Side-chain chemistry of a minibinder against a FAS1-like dehydratase domain

An exposed β-strand edge offers backbone groups that need hydrogen-bond partners, while the apolar and charged side chains around it call for different kinds of contact. Such a site on the FAS1-like dehydratase domain-containing protein from Pseudonocardia was the target of a 79-residue minibinder.

Target sequence: MSGGLVTDEARAWIGRSDPPVTVHVSATDIAKYCHAVGETAPEHFDEAAALAAGYRAIVAPPGFYVAVRIGAALIRPRTELAEDGTPDADLPPVAVTQVMAGETRARFPGRIHAGDRITLEKTITGLTEKSGSSGPFVLMGLRHRLTNQLGEEVVVEDYSRILR

Starting binder: MKTFEVDLIISKDKKDIKKNIRKLRKVLKEANKFWDEDFELIIRFNYSDDVKKGIFTEIQVALIQYLLDIKLYELDVKS

The predicted pose of the binder on its target:
């Protein structure tokens, strides 16, 4: 039986939230995302079309929130990054060498619009040791909560990392 | 509630990277047709043996999730 990857010190990180990070969203950010994913619906490009569709401004399509989350989280000086590019400050003290994405599950109680200020709150929801074919690893659960400048929740994402 | 889901294969093979981008574009476009309804979006990452020690695994996943164009994809695999 493999044990000890999730120490009491590491477990103390469960429930910890990073300091919130706020990102400004522009119409250009939304348009770039849309071109990358092949989205062409006019409400994502043209304010008049967005207003006619019932939105308060150019609206982002599903999936755009990932650009906000990644843009806010991953740009760091190289000296603050682990060998795999992950910021060291974002990891609990677990004796591992790699960080990999596992799964994301996202709900959309609101919408992101051009001009919004979106605040990301990241909370560690769990650390679970697992057995894999290449040895033990840790499944790290995260909750990403995105809120706009009006205090409205626009995205809730349950995300997992594989630490091995 | 409707669920839109996709399984991506993360590997060093550029063909897998391109296939992941096509799959993701397709599922996101389908989900957007239901943007006025409630739905859940699920993305799963499956790793081949050839990348289990790659220093770019989370960065590569992030770029795929961002759905960047050919230019950024070429940058990602330049090394």
């Amino acid at each position: 039986m493999s044990g000890g990857l999730v120490t009491d010190e590491a477990r103390a990180w469960i429930g910890r939230s990073d300091p919130p990070v706020t990102v400004h969203v522009s119409a250009t950010d939304i348009a770039k995302y849309c071109h990358a994913v092949g989205e062409t619906a006019p409400e994502h490009f043209d304010e008049a079309a967005a207003l006619a569709a019932g939105y308060r401004a150019i609206v982002a399509p599903p999936g755009f929130y990932v650009a906000v989350r990644i843009g806010a989280a991953l740009i760091r000086p190289r000296t603050e990054l682990a060998e795999d590019g992950t910021p060291d400050a974002d990891l609990p003290p677990v004796a591992v060498t790699q960080v990999m994405a596992g799964e994301t599950r996202a709900r959309f109680p609101g919408r992101i619009h051009a001009g919004d200020r979106i605040t990301l709150e990241k909370t560690i929801t769990g650390l679970t040791e697992k057995s894999g074919s290449s040895g033990p690893f840790v499944l790290m659960g995260l909750r990403h909560r995105l809120t706009n400048q009006l205090g409205e929740e626009v995205v809730v994402e349950d995300y997992s990392r594989i630490l091995r | 509630m409707k669920t839109f889901e996709v399984d991506l294969i993360i590997s060093k093979d550029k063909k897998d990277i391109k296939k992941n981008i096509r799959k993701l574009r397709k599922v996101l476009k389908e989900a957007n047709k239901f943007w006025d309804e409630d739905f859940e979006l699920i993305i799963r990452f499956n790793y081949s043996d050839d990348v289990k020690k790659g220093i770019f695994t989370e960065i590569q996943v992030a770029l795929i999730q961002y759905l960047l164009d050919i230019k950024l994809y070429e940058l990602d695999v330049k090394s």

All structures and outcomes described here were predicted by a model, and none came from experiment. Initially, the binder's second strand paired with target residues Gly102 to Ala106, its first helix lay against target Val37 and Pro62, and its second helix reached target Ile70. Each mutant was made from and compared with the template, the best design up to that point, and its substitutions were kept only if it ranked better.

1. I59V+L68V left the ranking about the same. In the binder's second helix, Ile59 had only grazed target Gly85, and Leu68 target Ala36. Neither of the shorter valines held a steady contact, which suggested that these marginal contacts had contributed little.

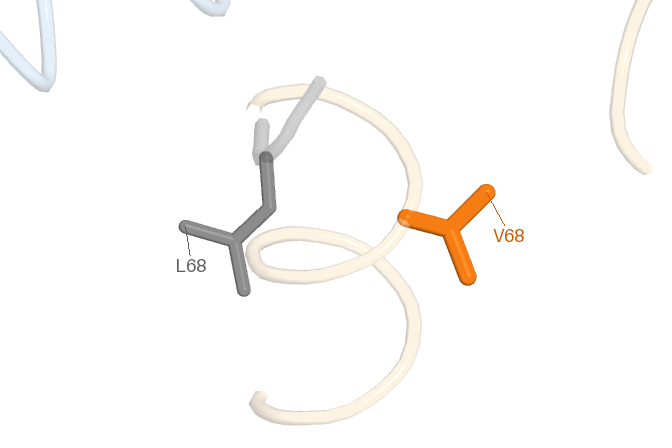
L68V, with the old binder overlaid on the new pose, the old side chain gray and the new one orange; target residues, blue elsewhere, were too distant to draw. Each close-up shows one of several predicted models, with close polar atoms joined by dashes; the text goes by what most predictions agree on, which may be fewer bonds.

2. N32L+F45S ranked worse. Binder Asn32, in the first helix, had hydrogen-bonded to target Glu39 and His44, while the binder strand's Phe45 had rested on target Ala101. Leucine lacks the amide and serine the ring, so either loss could have mattered, but the mutant could not be placed reliably on the target.

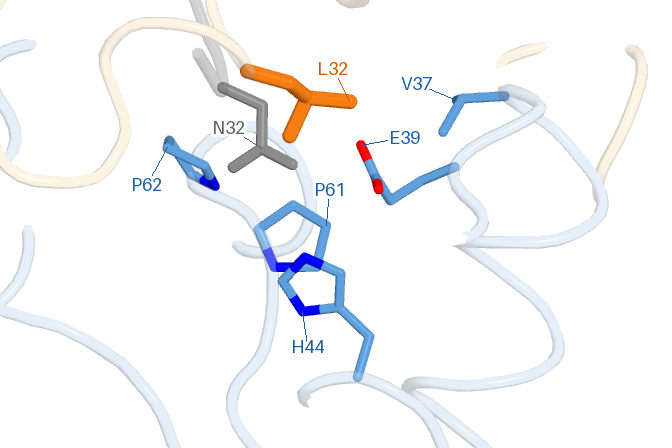
N32L with target Val37, Glu39, His44, Pro61 and Pro62.

3. The predicted effect of N32D+L41Y was negative. Binder Leu41 had paired its backbone with target Ala106 and set its side chain against target Phe108. No dependable pose emerged, although aspartate might have repelled target Glu39, and tyrosine might have been too bulky for the leucine's place.

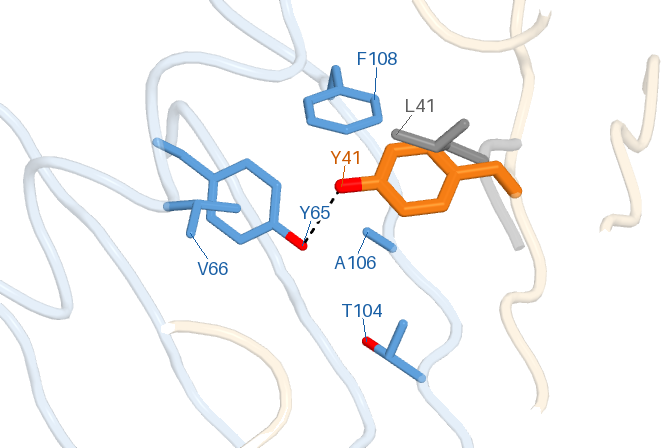
L41Y with target Tyr65, Val66, Thr104, Ala106 and Phe108.

4. I43M+Y47R ranked worse than the template. On the binder strand, Ile43 had lain against target Thr104, and Tyr47 had covered target Met100 and Ala101, hydrogen-bonding to the latter's backbone. The new pose was uncertain; losing a strand-favoring branched residue or bringing charge to an apolar patch were both plausible causes.

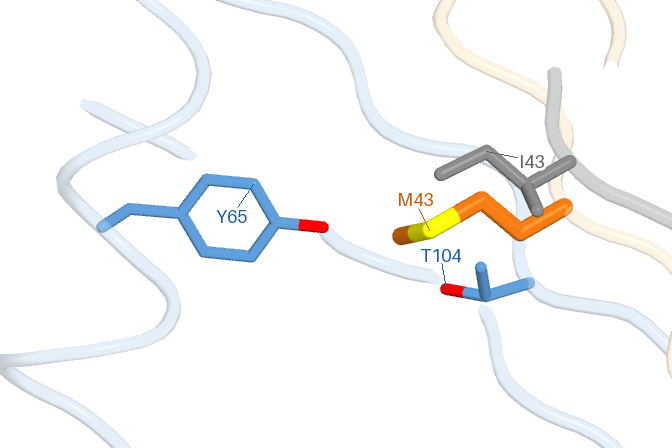
I43M with target Tyr65 and Thr104.

5. For L28A+R44A+F45L, the predicted effect was negative. Binder Leu28 had touched target Val37, binder Arg44 had formed a salt bridge with target Glu103, and binder Phe45 had met target Ala101. All three side chains shrank, probably costing packing and charge pairing, but no trustworthy pose was available to separate their effects.

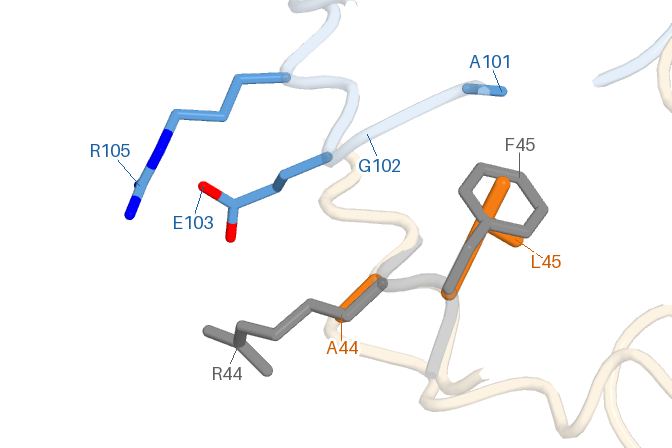
F45L and R44A with target Ala101, Gly102, Glu103 and Arg105.

6. W35I+T57L ranked better and became the template. In the loop after the first helix, Ile35 kept tryptophan's contacts with target Pro62 and Arg111 but gave up those with Ala60, Pro61 and Phe108. Binder Leu57 merely brushed the target. The pose shifted, and binder Asp36 gained a hydrogen bond to target Tyr55, so the smaller loop residue may have allowed better seating.

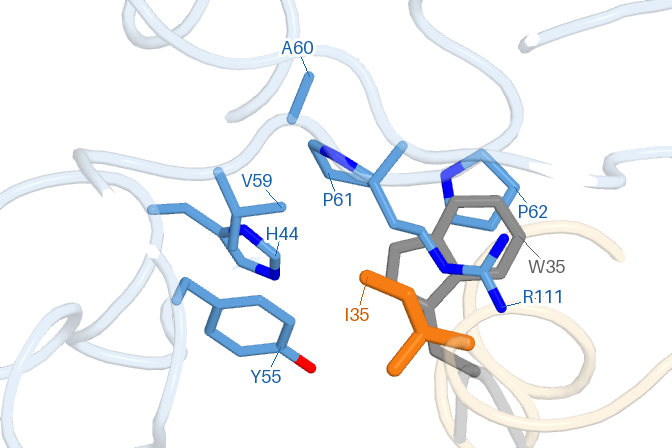
W35I with target residues including Tyr55, Ala60, Pro61, Pro62 and Arg111.

7. N32A+D36G ranked far worse. It removed the side chains that had hydrogen-bonded to target Glu39 and His44 (binder Asn32) and to target Tyr55 (binder Asp36), and the binder's placement became unreliable. Every mutant lacking Asn32 had now ranked worse, which pointed to its amide, although each carried a second substitution.

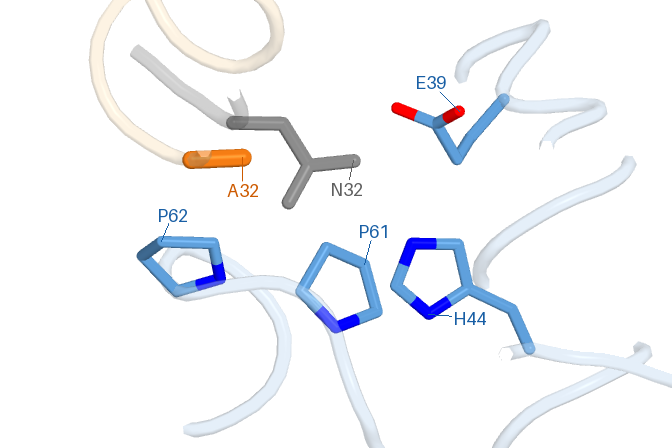
N32A with target Glu39, His44, Pro61 and Pro62.

8. F39I+D69L had a positive predicted effect, and both substitutions were kept. On the binder strand, Ile39 met target Pro62 and Phe108 as phenylalanine had, and nearby binder Glu37 gained a backbone hydrogen bond to target Arg111. Binder Leu69 made no lasting contact, whereas aspartate had grazed target Ala36. The substituted residues' own contacts did not explain the gain.

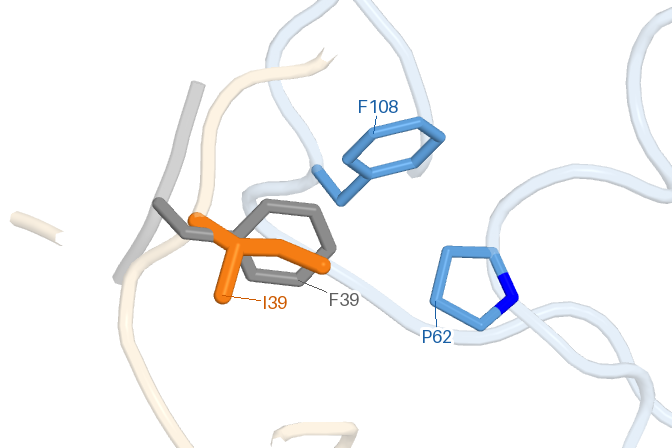
F39I with target Pro62 and Phe108.

9. The predicted effect of L41E+L68A was strongly negative. Binder Leu41 had rested on target Phe108, and binder Leu68 on target Ala36. With no credible pose for the mutant, the likeliest inference was that a carboxylate, which is costly to strip of water, was poorly suited to the apolar surface around target Phe108.

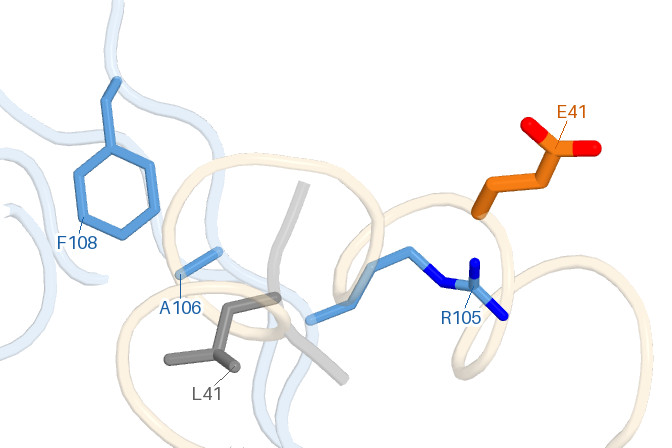
L41E, overlaid on the earlier design's pose, with target Arg105, Ala106 and Phe108.

10. I39L+L41F+L72Y ranked worse. Binder Leu39 preserved the existing contacts, Phe41 additionally reached target Pro62 and Gly63, and binder loop position 72 moved from target Lys32 to His35 and Ala36. Further along the strand, however, packing against target Thr104 and Ala101 and a backbone hydrogen bond to Gly102 disappeared. The larger ring at binder position 41 may have disturbed the strand's fit.

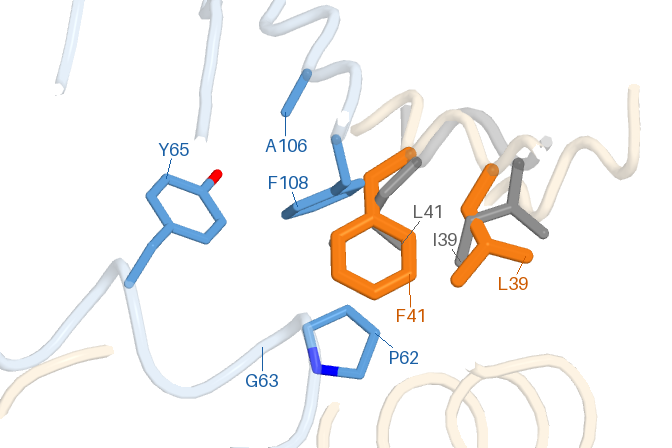
L41F and I39L with target Pro62, Gly63, Tyr65, Ala106 and Phe108.

11. A31M+L57T+A62N ranked better and replaced the template, restoring the original Thr57. In the first helix, Ala31 had scarcely reached target Pro62, whereas the long, flexible methionine settled against both Pro62 and Phe108. Binder positions 57 and 62 remained marginal, so fuller coverage of that apolar patch was the most plausible cause, despite a lost backbone hydrogen bond to target Gly102.

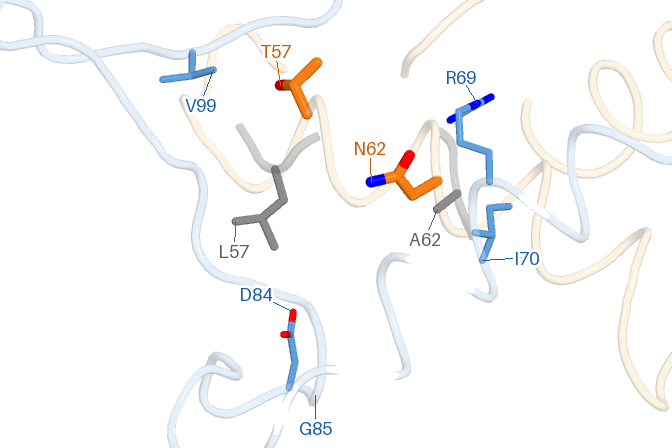
L57T and A62N with target Arg69, Ile70, Asp84, Gly85 and Val99.

12. The predicted effect of E37Q+Y73F was neutral. Binder loop residue 37 bonded to target Arg111 through its backbone, an interaction that survived removal of the charge. In another loop, the ring at binder position 73 exchanged target Ala36 for His35, with no evident benefit.

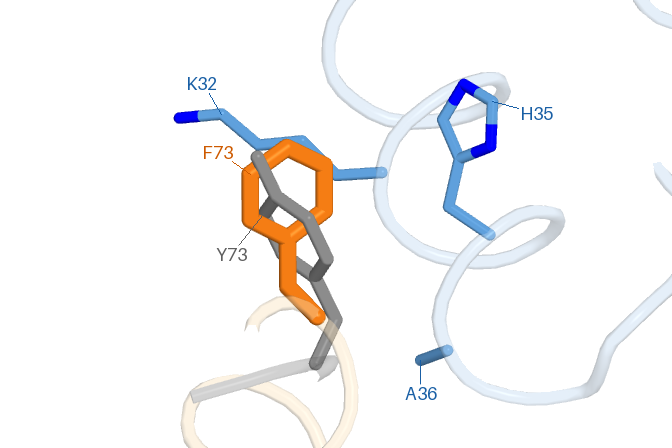
Y73F with target Lys32, His35 and Ala36.

13. With I39V+L41A, the design ranked worse. Both strand residues still touched target Phe108, and the backbone pairing with target Ala106 held, but binder Val39 no longer reached target Pro62. The smaller side chains probably filled this hydrophobic region less completely.

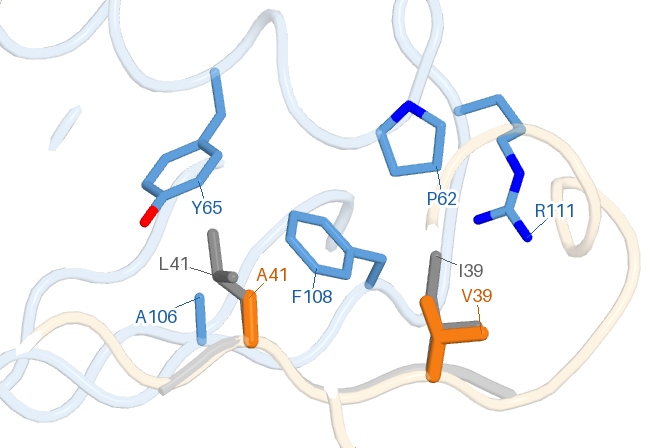
L41A and I39V with target Pro62, Tyr65, Ala106, Phe108 and Arg111.

14. I59L+Y73F ranked about level with the template. Binder Ile59 had leaned on target Thr86, whereas leucine only skimmed target Asp84 and Gly85. Binder Phe73 lost tyrosine's contact with target Ala36. These peripheral interactions appeared dispensable.

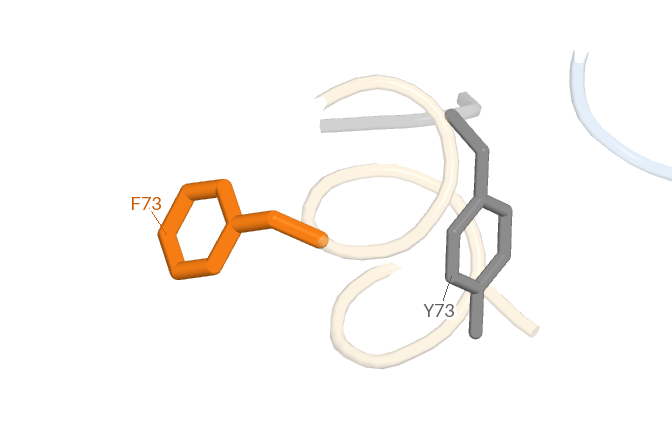
Y73F, with the old binder overlaid on the new pose and no target residue near enough to draw.

15. E30K+I55P made no appreciable difference to the ranking. Position 30, in the binder's first helix, had no stable target contact with either charge. Loop residue Ile55 had none either, and proline only grazed target Gln98. Neighboring binder Gly54 gained a backbone hydrogen bond to that glutamine, without a net advantage.

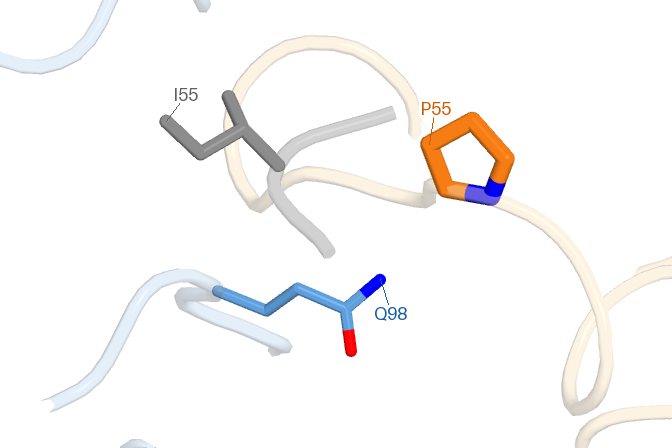
I55P, with the old binder overlaid on the new pose, beside target Gln98.

16. For F45Y+L68A, the predicted effect was positive, and the pair was carried forward. Binder Tyr45 retained the ring's contacts with target Ala101 and Gly102, extended them to Glu103 and Thr104, and hydrogen-bonded to Thr104. Binder Thr57 also gained a hydrogen bond to the backbone of target Val99. Since binder position 68 made little contact before or after, the added hydroxyl was the likelier contributor.

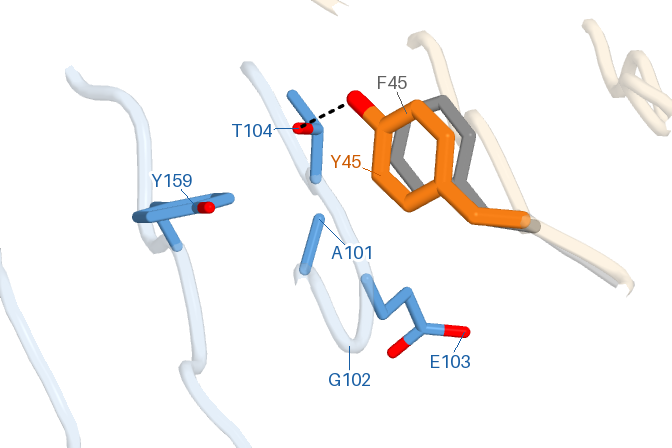
F45Y with target Ala101, Gly102, Glu103, Thr104 and Tyr159.

17. I55P+Q60L ranked better and was retained. Binder Ile55 had brushed target Glu83 and Asp84, but proline made no steady contact, nor did either residue at position 60 of the second helix. Binder Gly54 bonded to target Gln98, as it had in the neutral mutant 15, so the contacts left the gain unexplained. A stiffer loop or a more stable helix was possible.

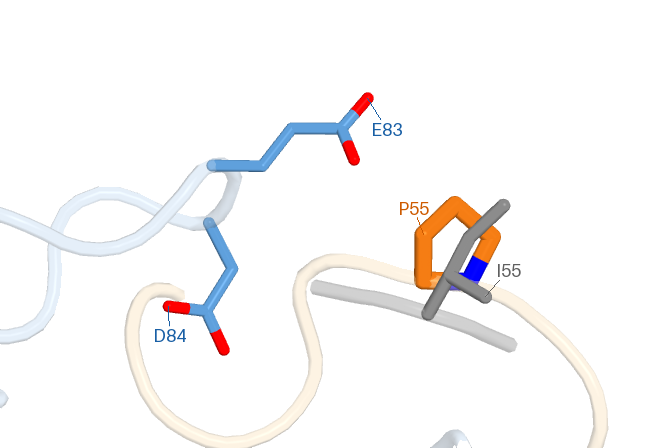
I55P with target Glu83 and Asp84.

Mutant 17 was the best design overall. It ranked far better than the start, had a confidently predicted interface, and carried A31M+W35I+F39I+F45Y+I55P+Q60L+A62N+L68A+D69L.

Final binder: MKTFEVDLIISKDKKDIKKNIRKLRKVLKEMNKFIDEDIELIIRYNYSDDVKKGPFTEILVNLIQYLALIKLYELDVKS

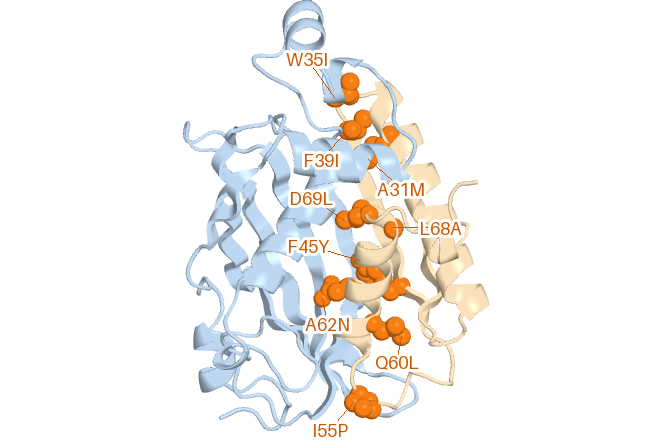
The final complex, with the target pale blue, the binder pale orange and side chains differing from the start as orange spheres.

Overall, the predictions favored a binder strand paired through Leu41 and Ile43 with target Ala106 and Thr104. Along it, binder Glu40 and Arg44 complemented the charges of target Arg105 and Glu103, while Tyr45 and Tyr47 of the binder combined ring packing with hydrogen bonds. The target's Pro62 and Phe108 patch was best covered by medium-sized apolar side chains, namely binder Met31, Ile35, Ile39 and Leu41. At its polar rim, the favored designs kept binder Asn32 for target Glu39 and His44, and binder Asp36 for target Tyr55.

Because substitutions were always combined, preferences at single positions remained inferences. Within that limit, the predictions argued against replacing binder Asn32, placing a charged, aromatic or very small residue at position 41, or removing the rings at positions 45 and 47. Conservative changes at peripheral binder positions 37, 59 and 73 offered little either way.